A binder for this site had to solve a mixed chemical problem: covering exposed hydrophobic side chains on the target's strands and loops while accommodating the lysine, arginine and backbone polar groups among them. The target was an RNA-binding protein from Erysipelotrichaceae, possibly a single domain of it.

Target sequence: MLRKNAQALRPIVQVGKDGIGENMIRSLNNALEARELVKCTLLKTSPVGSREAAIECAGRTHSEIIQIIGHTFVLYRRSDKNIMGLKK

The starting point was a 94-residue helical minibinder: SDNISSILFIIIKLTGFLRGEPSGKDLDKVKSFFDNIAEKTEGLLDSSDAKQMKSFQSKFNKVDFEKISKDELAELFEELVDIYTLVYDAEASQ

The predicted pose of the binder on its target:
């Protein structure tokens, strides 16, 4: 039996009450390297808003803030895989 | 793969449009790209994900990019990112 529920469609990285720590940034870097595009969400317990979290995460991972949508934000960073095919 | 590269391309085009770039003609082209992606990924997705893809495909094709509100466009963008994720995960599990 497959468990295909809302969790399978949830953001890859979450910001909780402890905010943006080293383990979270490490997970985000790994996700950006694999997928280039990563959706992050703030839990209700987050001490900061989505704009502040997006700025800190983007700065610490050297990624671009693509969009901030309510309690979520989307980051992009080109990886060695270059999924988008950006050249020149 | 070509599918996830194409979805990512569409996401970046929508980002430009959200930021005020004039690109309405290019946005019409991305509708046909998405139709091809939906067809190519049909066999990779389980029934739940295929239903989500088909629902989004119908919604995306009905969008009038000249009239869409910023709030509606942001919702569309988030849904497209969800589609990227499910196609990425489906291909990664092959």
């Amino acid at each position: 039996m497959l468990r295909k529920n809302a969790q399978a469609l949830r953001p890859i990285v979450q910001v909780g009450k402890d905010g943006i720590g080293e383990n979270m940034i490490r997970s985000l870097n790994n996700a950006l390297e694999a997928r280039e595009l990563v959706k992050c969400t703030l839990l209700k317990t987050s001490p900061v808003g989505s704009r502040e979290a997006a700025i800190e995460c983007a700065g610490r991972t050297h990624s671009e803030i693509i969009q901030i949508i309510g309690h979520t934000f989307v980051l992009y960073r080109r990886s060695d895989k270059n999924i988008m095919g950006l050249k020149k | 793969s070509d599918n996830i590269s194409s979805i990512l391309f569409i996401i970046i085009k929508l980002t430009g449009f959200l930021r005020g770039e004039p690109s309405g003609k290019d946005l019409d082209k991305v509708k046909s790209f998405f139709d091809n992606i939906a067809e190519k990924t049909e066999g990779l997705l389980d029934s739940s994900d295929a239903k989500q893809m088909k629902s989004f495909q119908s919604k995306f094709n009905k969008v009038d990019f000249e009239k869409i509100s910023k709030d509606e466009l942001a919702e569309l963008f988030e849904e497209l990112v969800d589609i990227y994720t499910l196609v990425y995960d489906a291909e990664a599990s092959q």

All structures and binding outcomes described here were computed, and none was measured. The binder met the target mainly through helices 1 and 4. Each design added replacements to the running best, initially the starting binder, and was compared with it.

## Design 1: E39K/Y84F/Y88R

Binder E39, in helix 2, had no steady target contact. In helix 4, Y84 hydrogen-bonded to the backbone of target R35 and lay against L37, while Y88 hydrogen-bonded to the backbone of target A34 and rested on A34 and R35.

Predicted binding was impaired. The variant had no reliable pose, and the three replacements could not be judged separately.

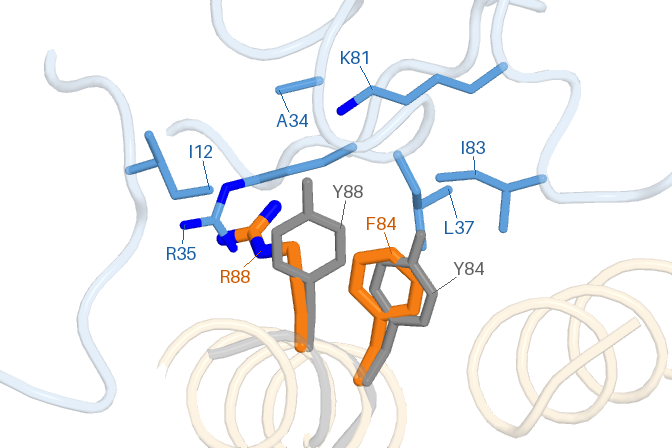
Y84F and Y88R overlaid on the earlier pose near target A34, R35 and L37, with old side chains gray, new ones orange and target residues blue. Here and below, any dashes link polar atoms that lie close in one sampled model; the discussion ignores those that don't recur across predictions.

## Design 2: L86I/D89W

In helix 4, binder L86 made no lasting target contact, and D89 formed a salt bridge with target R35.

The variant's predicted affinity sank below the running best. Its placement was uncertain. Tryptophan cannot form a salt bridge, a plausible cost, though L86I may have contributed.

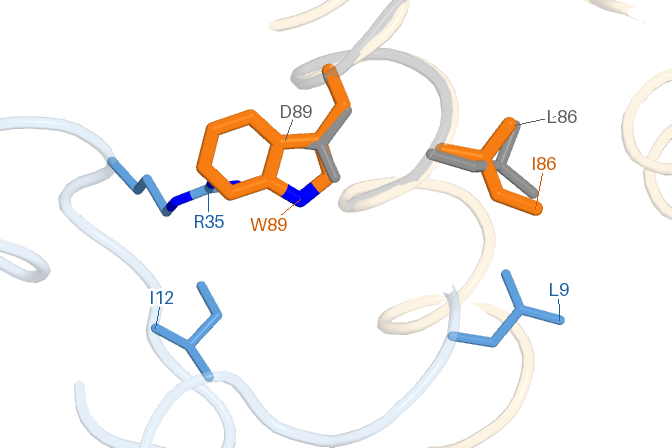
L86I and D89W overlaid on the earlier pose near target L9, I12 and R35.

## Design 3: I4M/V81Y

Binder I4, in helix 1, touched target I83. V81, in helix 4, nestled against target L37, K39 and V74.

With these replacements, computed binding went down. No dependable pose emerged. Tyrosine may have been too bulky for valine's space, but it was not tested alone.

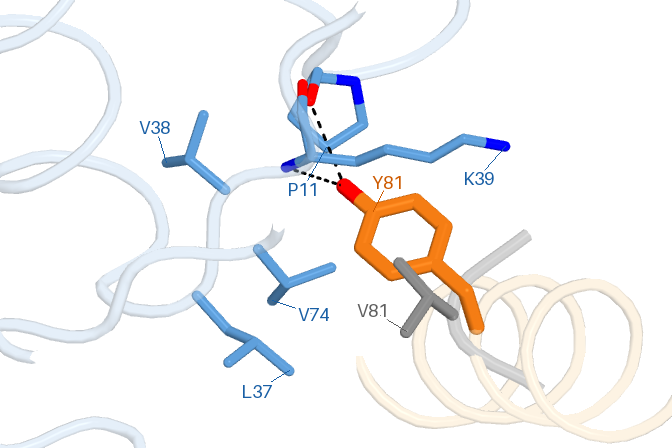
V81Y beside target L37, K39 and V74.

## Design 4: D89E

This replacement lengthened binder D89, the partner of target R35, by one methylene while keeping its charge.

When D89E was modeled, the complex was destabilized. No new contacts could be trusted, but the result suggested that the carboxylate's reach mattered as well as its charge.

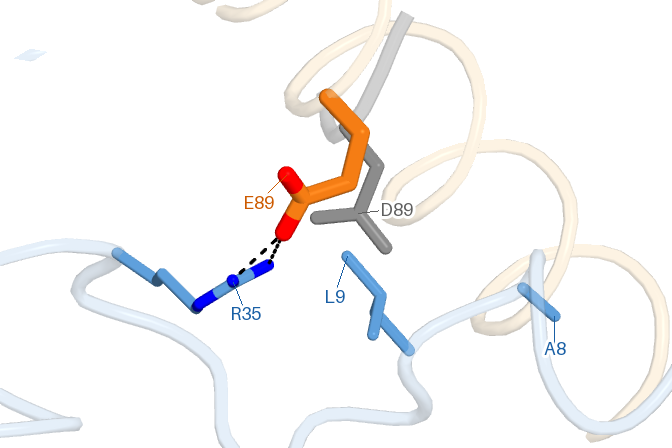
D89E near target A8, L9 and R35.

## Design 5: Y88E

Binder Y88 had laid its ring over target A34 and R35 and hydrogen-bonded to the A34 backbone.

Relative to the running best, Y88E made a poorer predicted binder. The pose became uncertain. Even beside an arginine, a negative charge apparently could not substitute for the ring's broad surface.

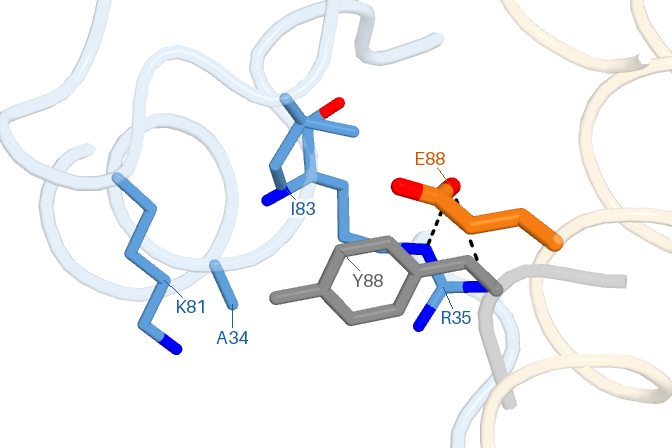
Y88E beside target A34 and R35.

## Design 6: T15Q/D89Q

Binder T15, in helix 1, rested on target I66, and D89 paired with target R35.

For this variant, expected binding was weaker than the running best's. It found no convincing pose. Either the neutralized charge or the longer polar side chain beside I66 could have been responsible.

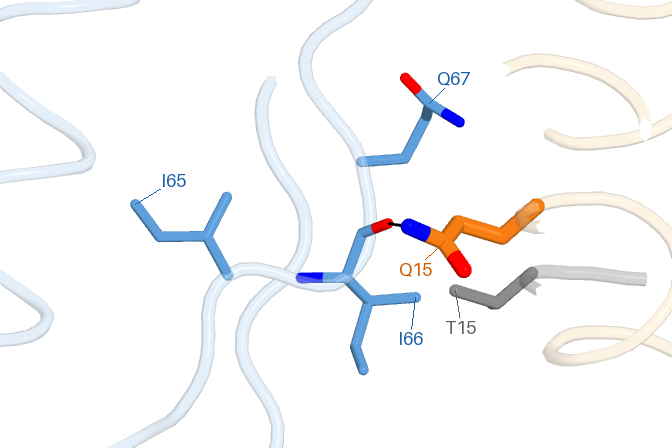
T15Q near target I65, I66 and Q67.

## Design 7: Q52V

Binder Q52 sat in helix 3, without steady target contact.

Predicted binding was essentially unchanged. Valine also stayed clear of the target, probably explaining the indifference, although binder E78 lost its contact with target I69. The replacement was not kept.

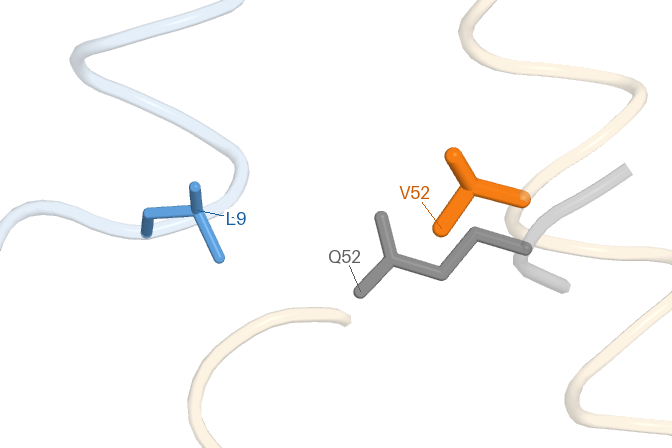
Q52V with target L9.

## Design 8: Y88F

This replacement removed only the hydroxyl of binder Y88, which sat against target A34 and R35 and hydrogen-bonded to the A34 backbone.

The variant's predicted affinity rose above the running best, and Y88F was carried forward. Phenylalanine lost the hydrogen bond but still covered both residues. The ring was probably the useful part: a hydroxyl must shed water to bind, and its new bond may not repay that cost.

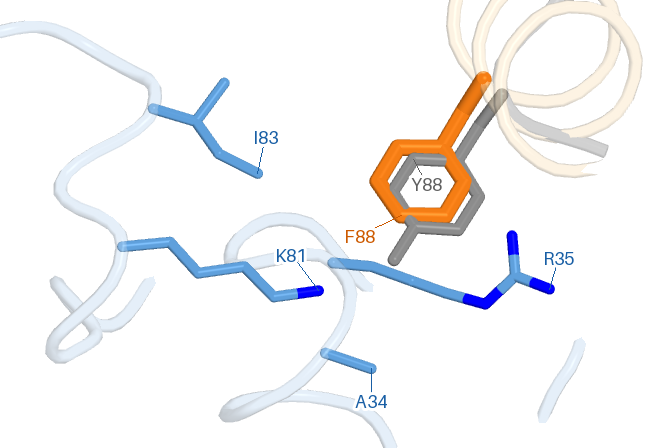
Y88F beside target A34 and R35.

## Design 9: I4A/D46N/V81Q

Binder I4 contacted target I83, loop residue D46 grazed target L2 and K4, and V81 fitted against target L37, K39 and V74.

With these replacements, computed binding went down sharply. No reliable pose remained. Trimming one hydrophobic contact and making another polar could both have hurt, and D46N's share was unknown.

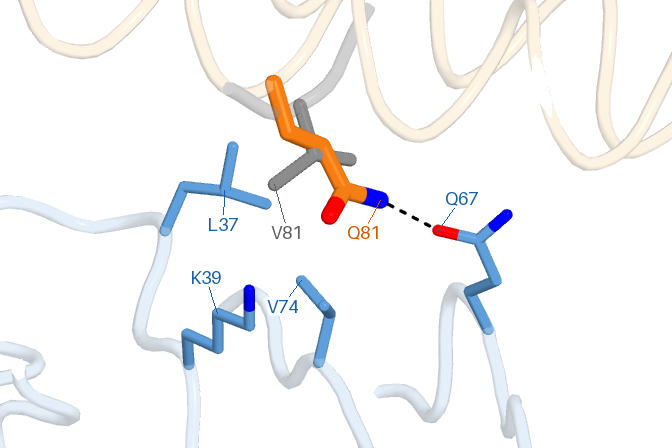
V81Q among target L37, K39, Q67 and V74.

## Design 10: V81L

Binder V81, lodged against target L37, K39 and V74, gained one carbon and remained hydrophobic.

When V81L was modeled, the complex was strongly destabilized. Its geometry was uncertain, but this single replacement suggested that hydrophobicity was insufficient: the space seemed to need valine's compact shape.

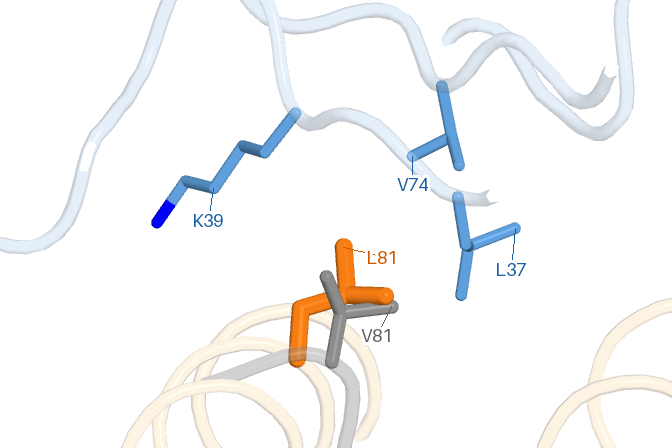
V81L beside target L37, K39 and V74.

## Design 11: I4M

Binder I4, which leaned on target I83, became methionine, this time alone.

Relative to the running best, I4M made a roughly equivalent predicted binder and was not kept. Methionine still touched I83, while binder S5 traded its hydrogen bond to that residue's backbone for contact with target M84. This tolerance pointed toward V81Y as the likelier problem in design 3.

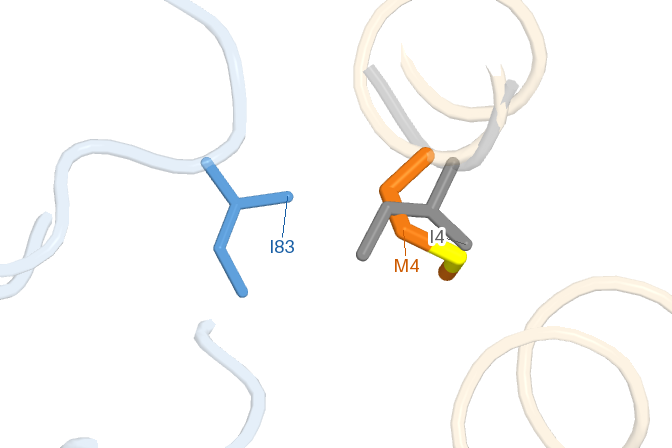
I4M beside target I83.

## Design 12: I12T/E78Q/V81D

Binder I12, in helix 1, touched target M84. In helix 4, E78 formed a salt bridge with target K39, and V81 contacted target L37, K39 and V74.

For this variant, expected binding was much weaker than the running best's. No credible pose was found. Burying aspartate against hydrophobic side chains was a likely penalty, though the other replacements also removed hydrophobic surface or charge.

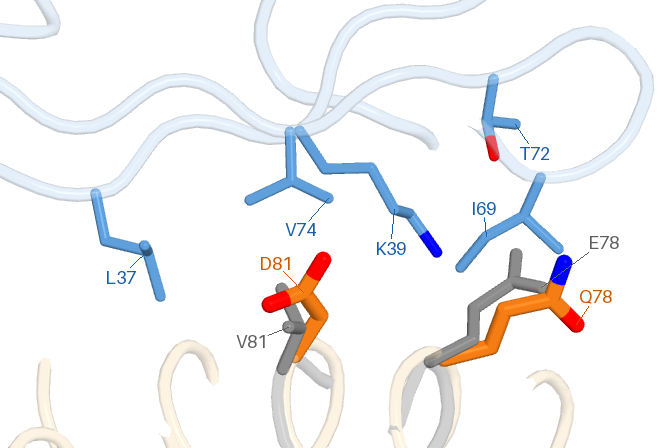
E78Q and V81D overlaid on the earlier pose near target L37, K39, I69 and V74.

## Design 13: T85K/D89W

Binder T85, in helix 4, only brushed target I12 and R35, whereas D89 formed the salt bridge with R35.

Predicted binding was severely impaired. The variant could not be placed reliably. Together the replacements removed a negative charge and added a positive one near an arginine, which may have caused repulsion.

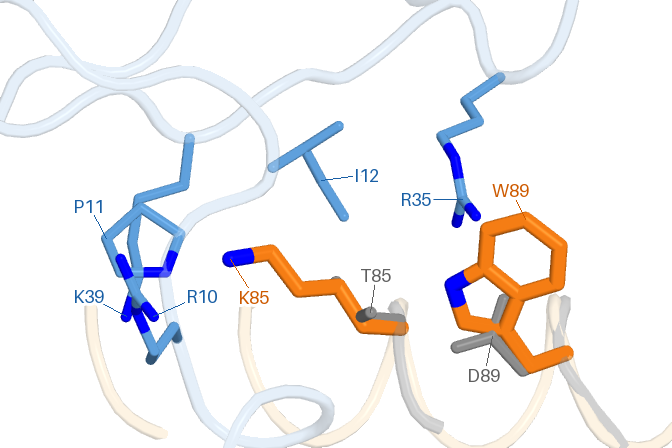
T85K and D89W overlaid on the earlier pose near target I12 and R35.

## Design 14: E78D

This replacement shortened binder E78, which paired with target K39.

The variant's predicted affinity stayed about level with the running best, and E78D was not kept. Aspartate retained the salt bridge, perhaps because the flexible lysine could adjust to either length.

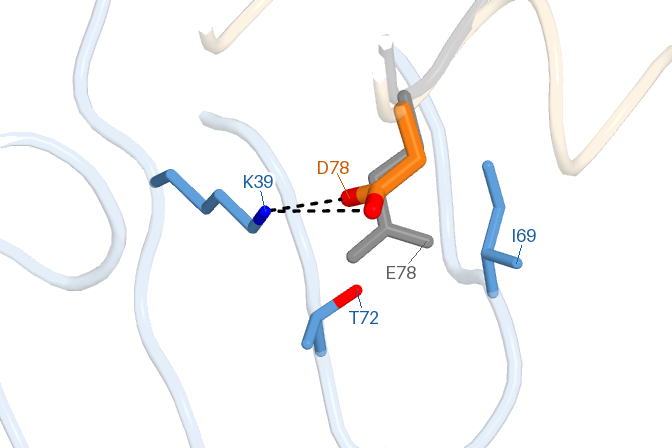
E78D near target K39, I69 and T72.

## Design 15: Y84F

Binder Y84 lay against target L37 and hydrogen-bonded to the R35 backbone.

With Y84F, computed binding went down. The pose was no longer dependable. Unlike the hydroxyl at position 88, this one appeared to be needed, so similar-looking hydrogen bonds were worth testing individually.

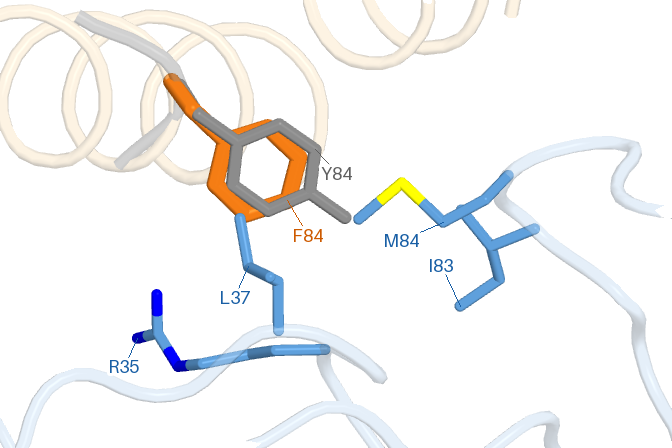
Y84F near target R35, L37, I83 and M84.

## Design 16: L8D/F77P

Binder L8, in helix 1, contacted target L37 and M84. F77, in helix 4, spread across target I66, Q67, I69 and V74.

When the pair was modeled, the complex was greatly destabilized. No trustworthy pose remained. Either replacement could have sufficed, since aspartate put charge on a hydrophobic patch and proline removed a large ring while risking a broken helix.

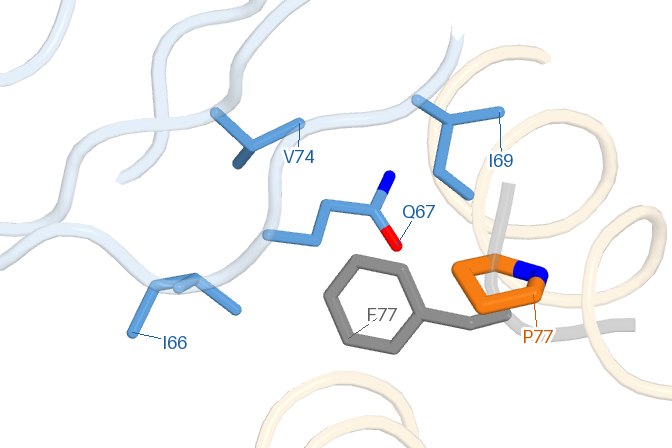
F77P near target I66, Q67, I69 and V74.

## Design 17: D2N/L18M/L73A

Binder L18, in helix 1, touched target Q67. Neither D2, in the N-terminal loop, nor L73, in helix 4, had steady target contact.

Relative to the running best, these replacements made a better predicted binder, and all three were carried forward. M18 still touched Q67, while N2 and A73 made no steady contact. Binder A74 gained contact with target I69, and E78 lost its salt bridge with target K39. These shifts did not clearly explain the gain.

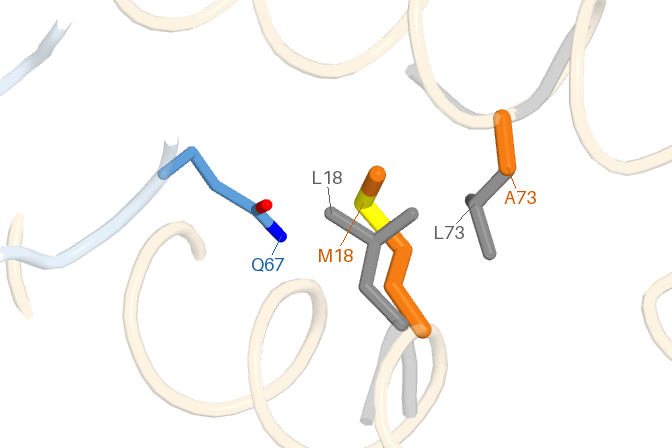
L18M and L73A with target Q67.

## Design 18: S5G/L86M

Binder S5, in helix 1, hydrogen-bonded to the backbone of target I83 and M84 and rested against M84. Binder L86 had no lasting target contact.

For this variant, expected binding was much stronger than the running best's, and both replacements were kept. G5 only grazed I83 and M84, and M86 brushed target L9. Binder N2 now hydrogen-bonded to the I83 backbone and L8 gained contact with I83, while A74 lost contact with target I69. Removing serine's side chain may have let the target loop settle against helix 1, but neither replacement was tested alone.

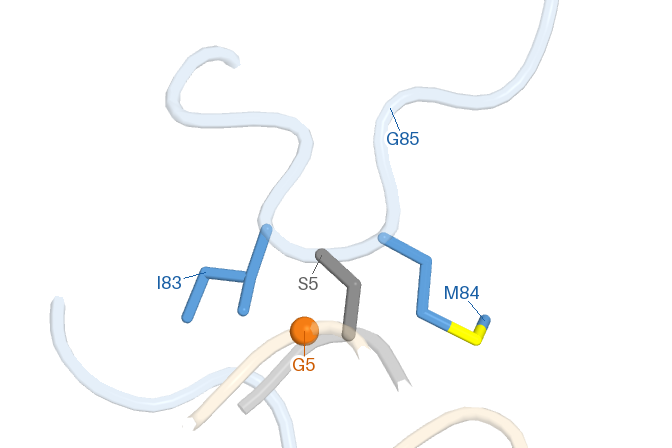
S5G beside target I83, M84 and G85.

## What the target wanted

The best design overall was design 18, carrying D2N/S5G/L18M/L73A/L86M/Y88F: SNNIGSILFIIIKLTGFMRGEPSGKDLDKVKSFFDNIAEKTEGLLDSSDAKQMKSFQSKFNKVDFEKISKDEAAELFEELVDIYTMVFDAEASQ

Its interface was modeled with confidence, and its predicted binding was far better than the starting binder's.

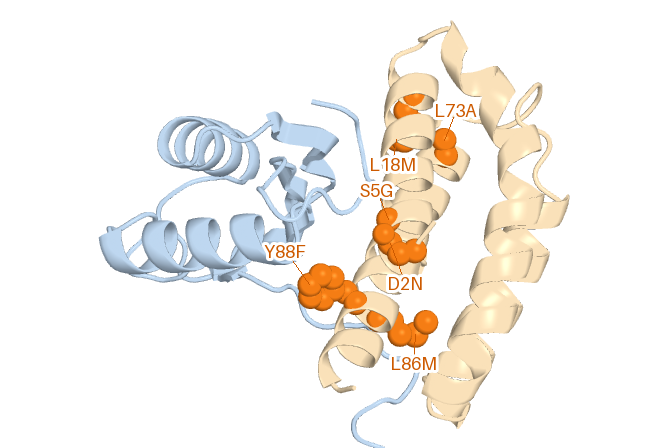
The final complex, with the target pale blue, the binder pale orange and side chains that differ from the start as orange spheres.

The predictions favored a closely fitted hydrophobic center. On binder helix 4, this meant compact valine at 81 against target L37 and K39, tyrosine at 84 to reach the R35 backbone, and phenylalanine at 88 over A34 and R35. Binder F77 covered target I66, Q67, I69 and V74, while I4, L8, F9, I11 and I12 on helix 1 collectively covered target L37, Y76, I83 and M84. Glycine at 5 and methionine at 18 and 86 were favored only as parts of combinations.

Around that center, the predictions favored a short acidic side chain at binder 89 for target R35. The final model also paired binder D82 with target K39 and binder R19 with target E64, though neither position was varied. Binder positions 4 and 78 tolerated conservative replacements.

The changes to avoid, according to the predictions, were enlarging V81, removing the Y84 hydroxyl, lengthening D89 and putting glutamate at 88. With less certainty, because they came in combinations, they also argued against polar residues at 81, neutral ones at 89, charge at 8 and proline at 77.